Student: The target is the twitching motility protein PilT from Haloplanus, or possibly one domain of it: MAERSPSPVFLDTTVVSNFASTDGLGSLTTVLEPPVVVPTVRDEIERGERAGYEYLGVAVDALGESLPIREVPSEADDSDIRDHLDIGEAESILGVLAHGGAVATDDLAARRVAERRDLPVTGSIGLSCLVSNASRSTAKRLTSGSMGGANTEGTTRRSRA

The starting design is a minibinder of 89 residues: DDRDDEDWFRRQERKLASLAANFHRISNIIEKIFESGGDEEMIEAVKDFFETVGVPYDDDNDEDLFRALFDVFEILLEQMIAQIEDLRR

Predicted complex (target, then binder):
């Protein structure tokens, strides 16, 4: 029932970075329908990789593929949003206003702006919970037959690596 | 060297500070739950925390709330460890 996020989900740069750095971006992009980024976030990700943060290579490879890019129409300009937030955060919220869906951000100011506009908002922790629940549902289906019980405890902890 | 390196490093510092603050807050909530047994004040504190970090919850199911709290604790711990390892490189 409560397993789906509003679609699409606009990811800000920090959220993309968190999942890239923990090897979770592939799982995230599989679970969301779809995840998206605005061009400013794409540009920030590409700059981070060029700056030597090699784990961002997974995110760069995903851009335009499993991580689609969505333009922010010039008509979606909103000075209140732009004046209070970094450009990547502001553009991600403007993307939600233009295209619908939700924004994923870990920044409290961006969250407050989204909430004041009644926009759905989540963050890295909420998305991690979503990915975890999807994995648990899959594991339950695989073990629902004649599982003896004990071996799945170790399997669940094995995911810690 | 590069300004891009410094900008990205400051982003990583802010990320770690945010994780640490969230980990501190959830640890305090869990400690108080062990001390007091999860009364109504603790239920509201967990809900406030989940709203802060963007974790959805069912208003009508307090039992799942405490289970979810420990799941979030594990997620925060894993994220903090990974971020510390990234910064130590």
């Amino acid at each position: 029932m409560a397993e789906r996020s509003p679609s699409p989900v606009f990811l800000d740069t920090t959220v993309v970075s968190n999942f890239a750095s923990t090897d979770g971006l592939g799982s995230l992009t599989t679970v969301l329908e779809p995840p998206v980024v605005v061009p400013t976030v794409r540009d920030e990700i590409e700059r981070g990789e060029r700056a030597g943060y090699e784990y961002l290579g997974v995110a760069v490879d995903a851009l335009g593929e499993s991580l689609p890019i969505r333009e922010v129409p010039s008509e979606a300009d909103d000075s209140d949003i732009r004046d209070h937030l970094d450009i990547g955060e502001a553009e991600s919220i403007l993307g939600v206003l233009a295209h619908g869906g939700a924004v994923a951000t870990d920044d409290l100011a961006a969250r407050r702006v989204a909430e004041r506009r009644d926009l759905p908002v989540t963050g890295s922790i909420g998305l991690s919970c979503l990915v975890s629940n999807a994995s648990r549902s899959t594991a339950k289906r695989l073990t629902s037959g004649s599982m003896g019980g004990a071996n799945t405890e170790g399997t669940t902890r094995r995911s810690r690596a | 060297d590069d300004r891009d390196d410094e900008d990205w490093f400051r982003r990583q510092e802010r990320k770690l500070a945010s994780l640490a603050a969230n980990f501190h807050r959830i640890s305090n909530i869990i400690e108080k739950i062990f001390e007091s047994g999860g009364d109504e004040e603790m239920i509201e504190a967990v809900k406030d925390f989940f709203e802060t970090v963007g974790v959805p919850y069912d208003d009508d199911n307090d039992e799942d709330l405490f289970r979810a709290l420990f799941d979030v604790f594990e997620i925060l711990l894993e994220q903090m460890i990974a971020q510390i390892e990234d910064l130590r490189r």

Where does it sit?

Tutor: All the structures and outcomes here are model predictions, with nothing measured experimentally. The binder's first helix lies against target residues T13, T14, S17, N18, E44, G48, Y53 and L56. Its second helix, the following loop and its third helix meet the target's R111, T122, I125, S128, C129 and R136. Each design is compared with the baseline, the best so far.

Student: Take E74→D with I75→L in the binder's third helix. E74 has no steady contact, while I75 rests on target S128. Is this variant a stronger binder?

Tutor: No, it's predicted to be weaker, with no reliable placement on the target. Leucine branches differently from isoleucine and may fit less well, but either change could be responsible.

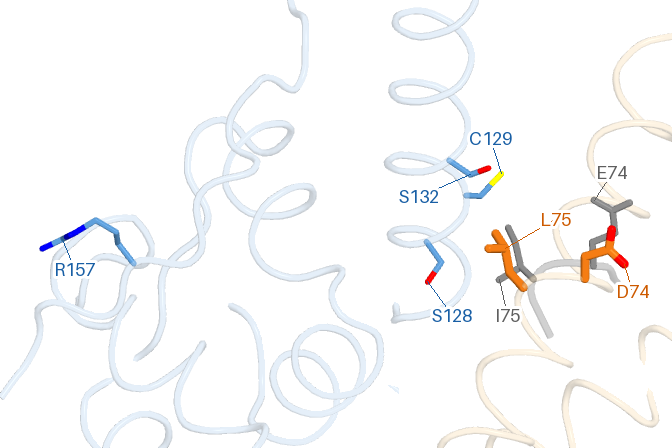
E74→D and I75→L near target S128 and C129, with old side chains gray, new ones orange and target residues blue. In every panel, a dashed line is a polar contact in that particular model; the description keeps to bonds found in a majority of the models.

Student: What happens to binding with I75→A alone, shortening the side chain that meets target S128?

Tutor: Predicted binding gets weaker, and the binder's position becomes uncertain. Alanine probably leaves empty the space that isoleucine fills.

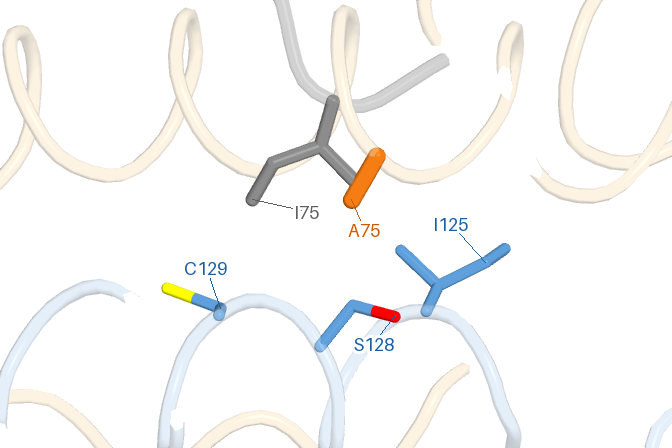
I75→A beside target I125, S128 and C129.

Student: In the first helix, R11 lies against target T13 and forms a salt bridge with target E44. How would you categorise R11→G?

Tutor: Affinity-reducing, by prediction, with no trustworthy bound structure. Glycine can supply neither the charge nor the packing, and it also tends to destabilise helices.

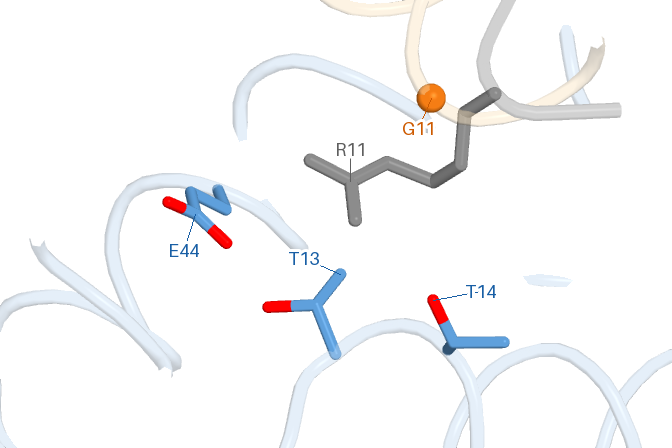
R11→G with target T13, T14 and E44.

Student: Would I75→N, a polar replacement against target S128, be preferred over the baseline?

Tutor: No, the baseline is expected to bind better, and the variant has no dependable placement. Asparagine could in principle hydrogen-bond to serine, but this spot seems to favor nonpolar bulk.

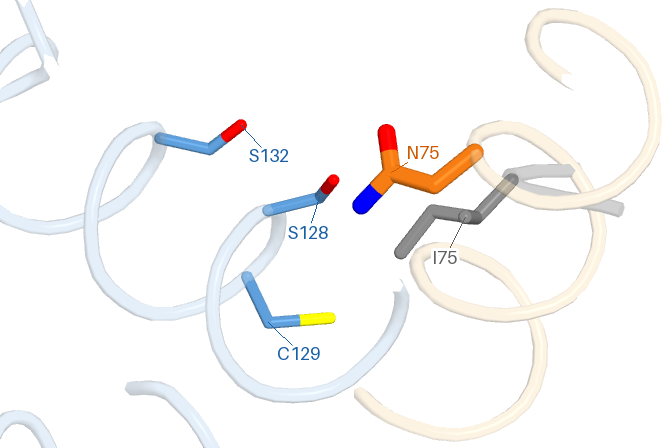
I75→N near target S128, C129 and S132.

Student: W8, in the first helix, nestles among target T13, S17, E44, G48, Y53 and L56, while E74 has no regular partner. Does W8→F with E74→A make a stronger binder?

Tutor: No, a weaker one is predicted, and it doesn't dock convincingly. The smaller ring may underfill the site, though this design can't separate the two changes.

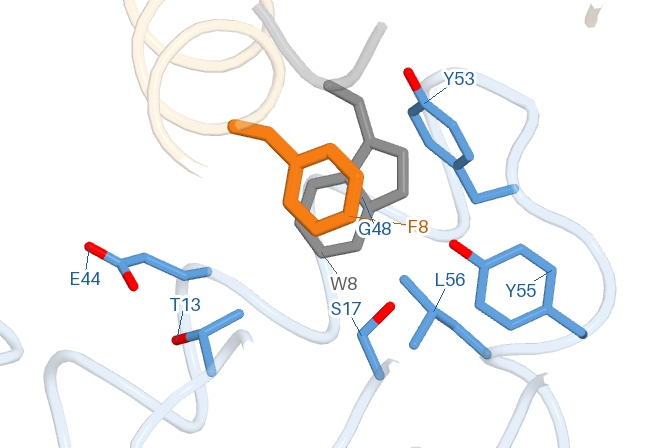
W8→F among target T13, S17, E44, G48, Y53 and L56.

Student: T52, in the second helix, hydrogen-bonds through its backbone to target R111. What happens with T52→Q?

Tutor: Nothing really; predicted binding is roughly unchanged, so the baseline stays. Glutamine keeps the same backbone bond, which probably explains why the side chain matters little.

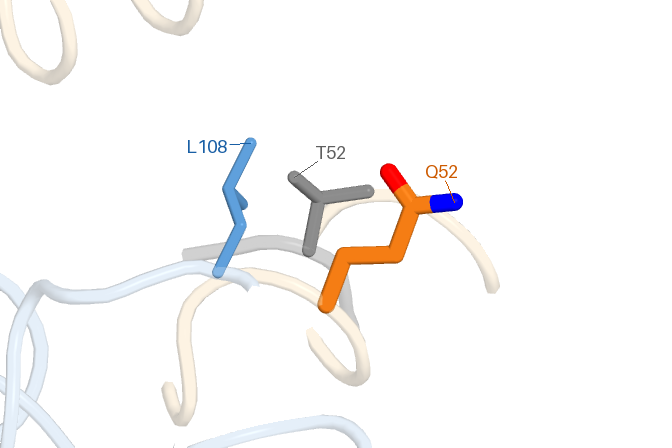
T52→Q near target L108.

Student: K15, in the first helix, touches target T14 and hydrogen-bonds to target N18. Which category does K15→I fall into?

Tutor: Affinity-neutral in the model, so we keep the baseline. I15 still meets T14 but loses the N18 bond, while binder Q12 gains one to target S17. The lysine's bond appears replaceable.

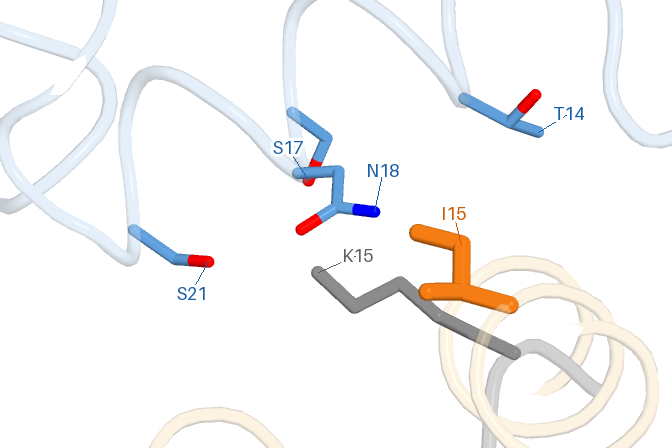
K15→I facing target T14, S17, N18 and S21.

Student: Would K15→S, at that same contact with target T14 and N18, be preferred over the baseline?

Tutor: Yes, it's predicted to bind better and becomes the baseline. Serine only grazes those residues, but hydrogen bonds appear elsewhere: binder D5 to target Y53, binder Q12 to target Y55, and binder Q83 to target N18. A small side chain may let the helices settle in a way that lysine and isoleucine don't.

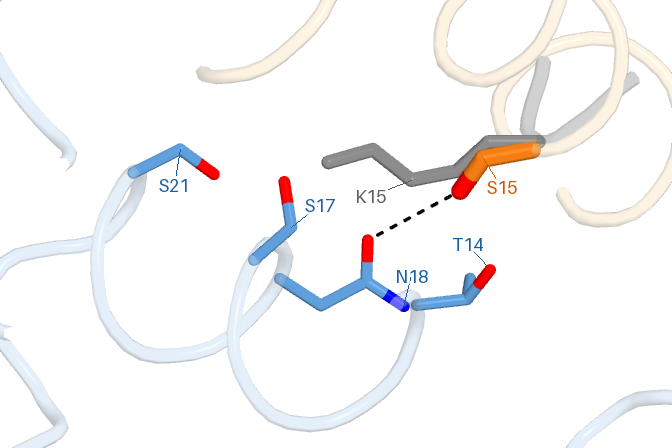
K15→S facing target T14, S17, N18 and S21.

Student: Q12 in the first helix now hydrogen-bonds to target Y55, and the backbone of E51 in the second bonds to target R111. Is Q12→M with E51→D a stronger binder?

Tutor: Yes, stronger by prediction, and both changes carry forward. M12 lies against target Y53 and Y55, while D51 only brushes R111. Binder A82 reaches target S21 and T22, and binder D86 bonds to S21. However, binder W8 loses target S17, and binder T52 loses its R111 bond. Flexible, nonpolar methionine plausibly suits the tyrosine rings, but neither change can claim the credit alone.

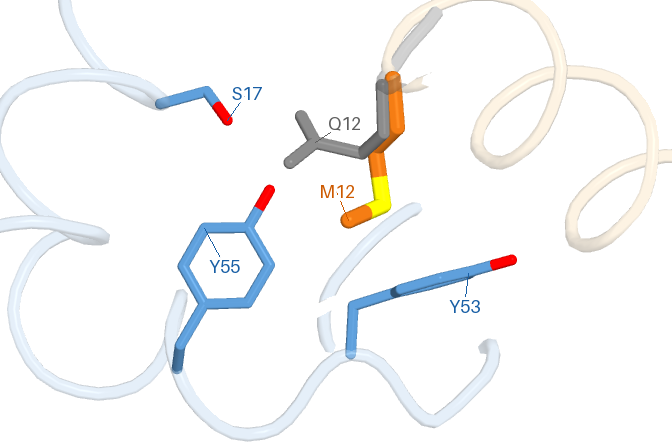
Q12→M with target S17, Y53 and Y55.

Student: The binder's D86, late in the third helix, has that bond to target S21 and also leans on target Y55. What happens with D86→V?

Tutor: Predicted binding improves, giving a new baseline. V86 sits against both target tyrosines, Y53 and Y55, as binder M12 leaves them for target S17. Binder T52 regains its bond to target R111, and binder W8 loses touch with target E44. Covering aromatic rings with a nonpolar group probably pays better than holding a charge beside them.

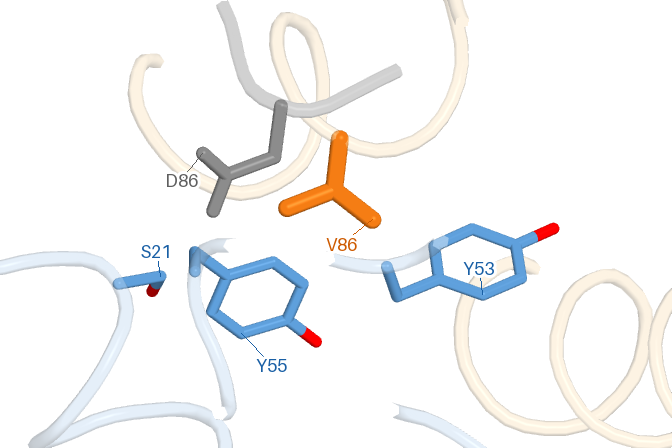
D86→V with target S21, Y53 and Y55.

Student: S15 only skims target T14 and N18, and A82 in the third helix rests on target S21. Categorise S15→T with A82→I.

Tutor: Strongly affinity-reducing, according to the prediction. T15 presses on T14 and I82 on target S21 and T22, while binder D5 stops packing against target Y53. Extra bulk at either position may prop the binder away, so added contact needn't mean a better fit.

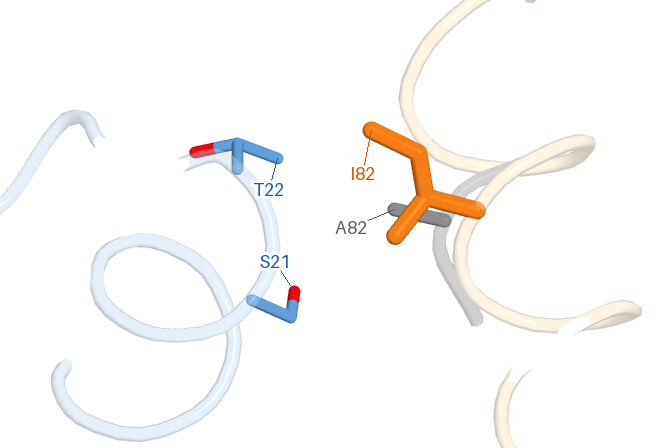
A82→I against target S21 and T22.

Student: W8 now lies among target T13, I45, G48, Y53 and L56 and hydrogen-bonds to Y55. Would W8→F alone be preferred?

Tutor: No, the baseline is expected to bind far better. F8 loses I45 and the Y55 bond, and binder D5 lets go of target Y53. New salt bridges, from binder D4 to target R47 and binder R14 to target D107, don't compensate. The pocket apparently needs tryptophan's larger ring, and perhaps its hydrogen-bonding NH.

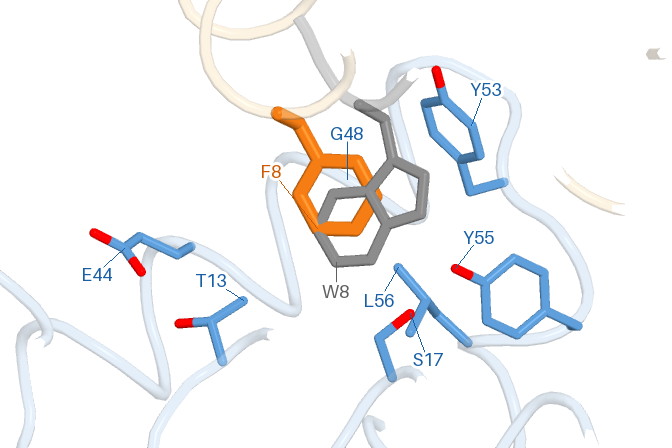
W8→F among target T13, G48, Y53, Y55 and L56.

Student: G54, in the loop after the second helix, makes a backbone hydrogen bond to target T122. Is G54→D a stronger binder?

Tutor: Yes, it's modelled as stronger and becomes the baseline. D54 forms a salt bridge with target R111, rests on T122 and hydrogen-bonds to the backbone of target G123. Binder V53 gains a backbone bond with target G126. The acid seems well matched to the arginine and nearby backbone, outweighing the loss of binder T52's bond to R111 and of binder V55 and V72 against target I125.

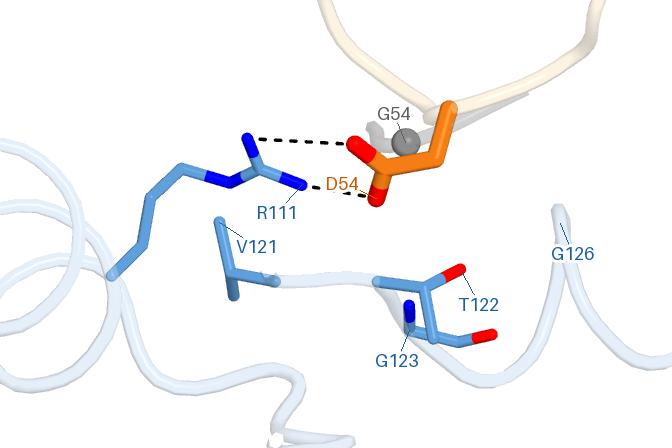
G54→D with target R111, T122, G123 and G126.

Student: F49 in the second helix has no lasting target contact, and Q79 in the third hydrogen-bonds to target S128. What happens with F49→L and Q79→I?

Tutor: Binding is predicted to weaken. L49 also stays clear of the target, I79 meets target N18 and S124, and binder L76 loses target I125. Giving up the S128 bond may be the cost, but the change at 49 could also disturb the binder's own packing.

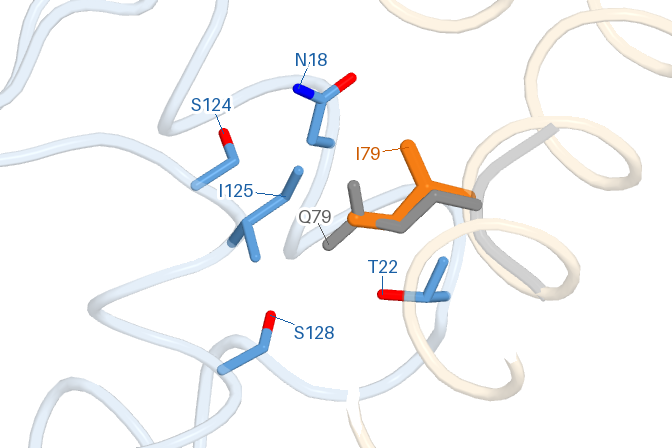
Q79→I near target N18, S124, I125 and S128.

Student: W8 still fills its pocket and bonds to target Y55, while I75 covers target S128 and C129. How would you categorise W8→F with I75→H?

Tutor: Affinity-reducing by a wide predicted margin. F8 keeps only target T13, Y53 and L56, H75 loses C129, and binder D5 and R89 lose contacts with target Y53. Salt bridges appear from binder D4 to target R47 and binder R11 to target D86, without rescuing it. W8→F alone is already very costly on the previous baseline, so histidine's share is unclear.

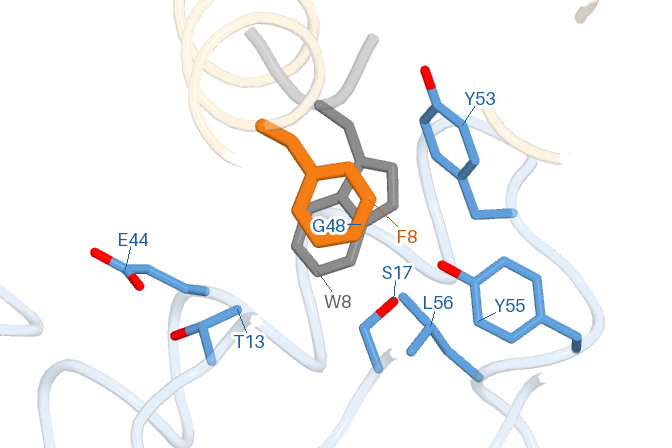
W8→F among target T13, G48, Y53, Y55 and L56.

Student: Which design is best overall?

Tutor: The one carrying Q12→M, K15→S, E51→D, G54→D and D86→V. It has a confidently modelled interface and is predicted to bind far better than the start: DDRDDEDWFRRMERSLASLAANFHRISNIIEKIFESGGDEEMIEAVKDFFDTVDVPYDDDNDEDLFRALFDVFEILLEQMIAQIEVLRR

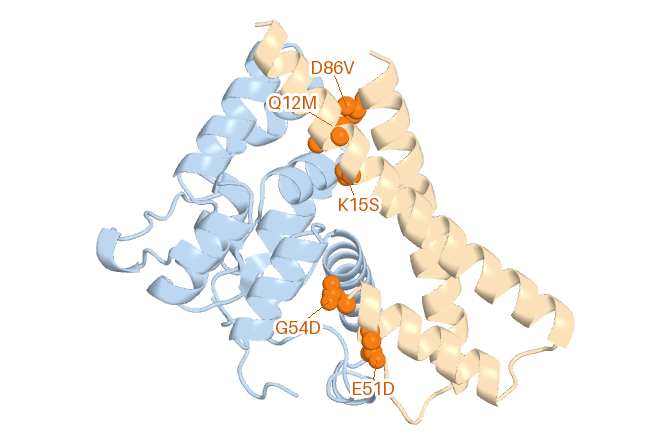
The final complex, with the target pale blue, the binder pale orange and the changed side chains as orange spheres.

Student: So what does this target want from a binder?

Tutor: The predictions favor tryptophan at binder position 8, in the pocket by target I45, G48, Y53 and L56, and arginine at 11, paired with target E44. They favor isoleucine at 75 over target S128 and C129, valine at 86 against target Y53 and Y55, aspartate at 54 facing target R111, and a small serine at 15.

With less certainty, because these changes come in pairs, they favor methionine at 12, alanine at 82 and glutamine at 79. Position 52 accepts threonine or glutamine. They argue against shrinking 8, stripping the side chain from 11, making 75 small or polar, and adding bulk at 15 and 82 together.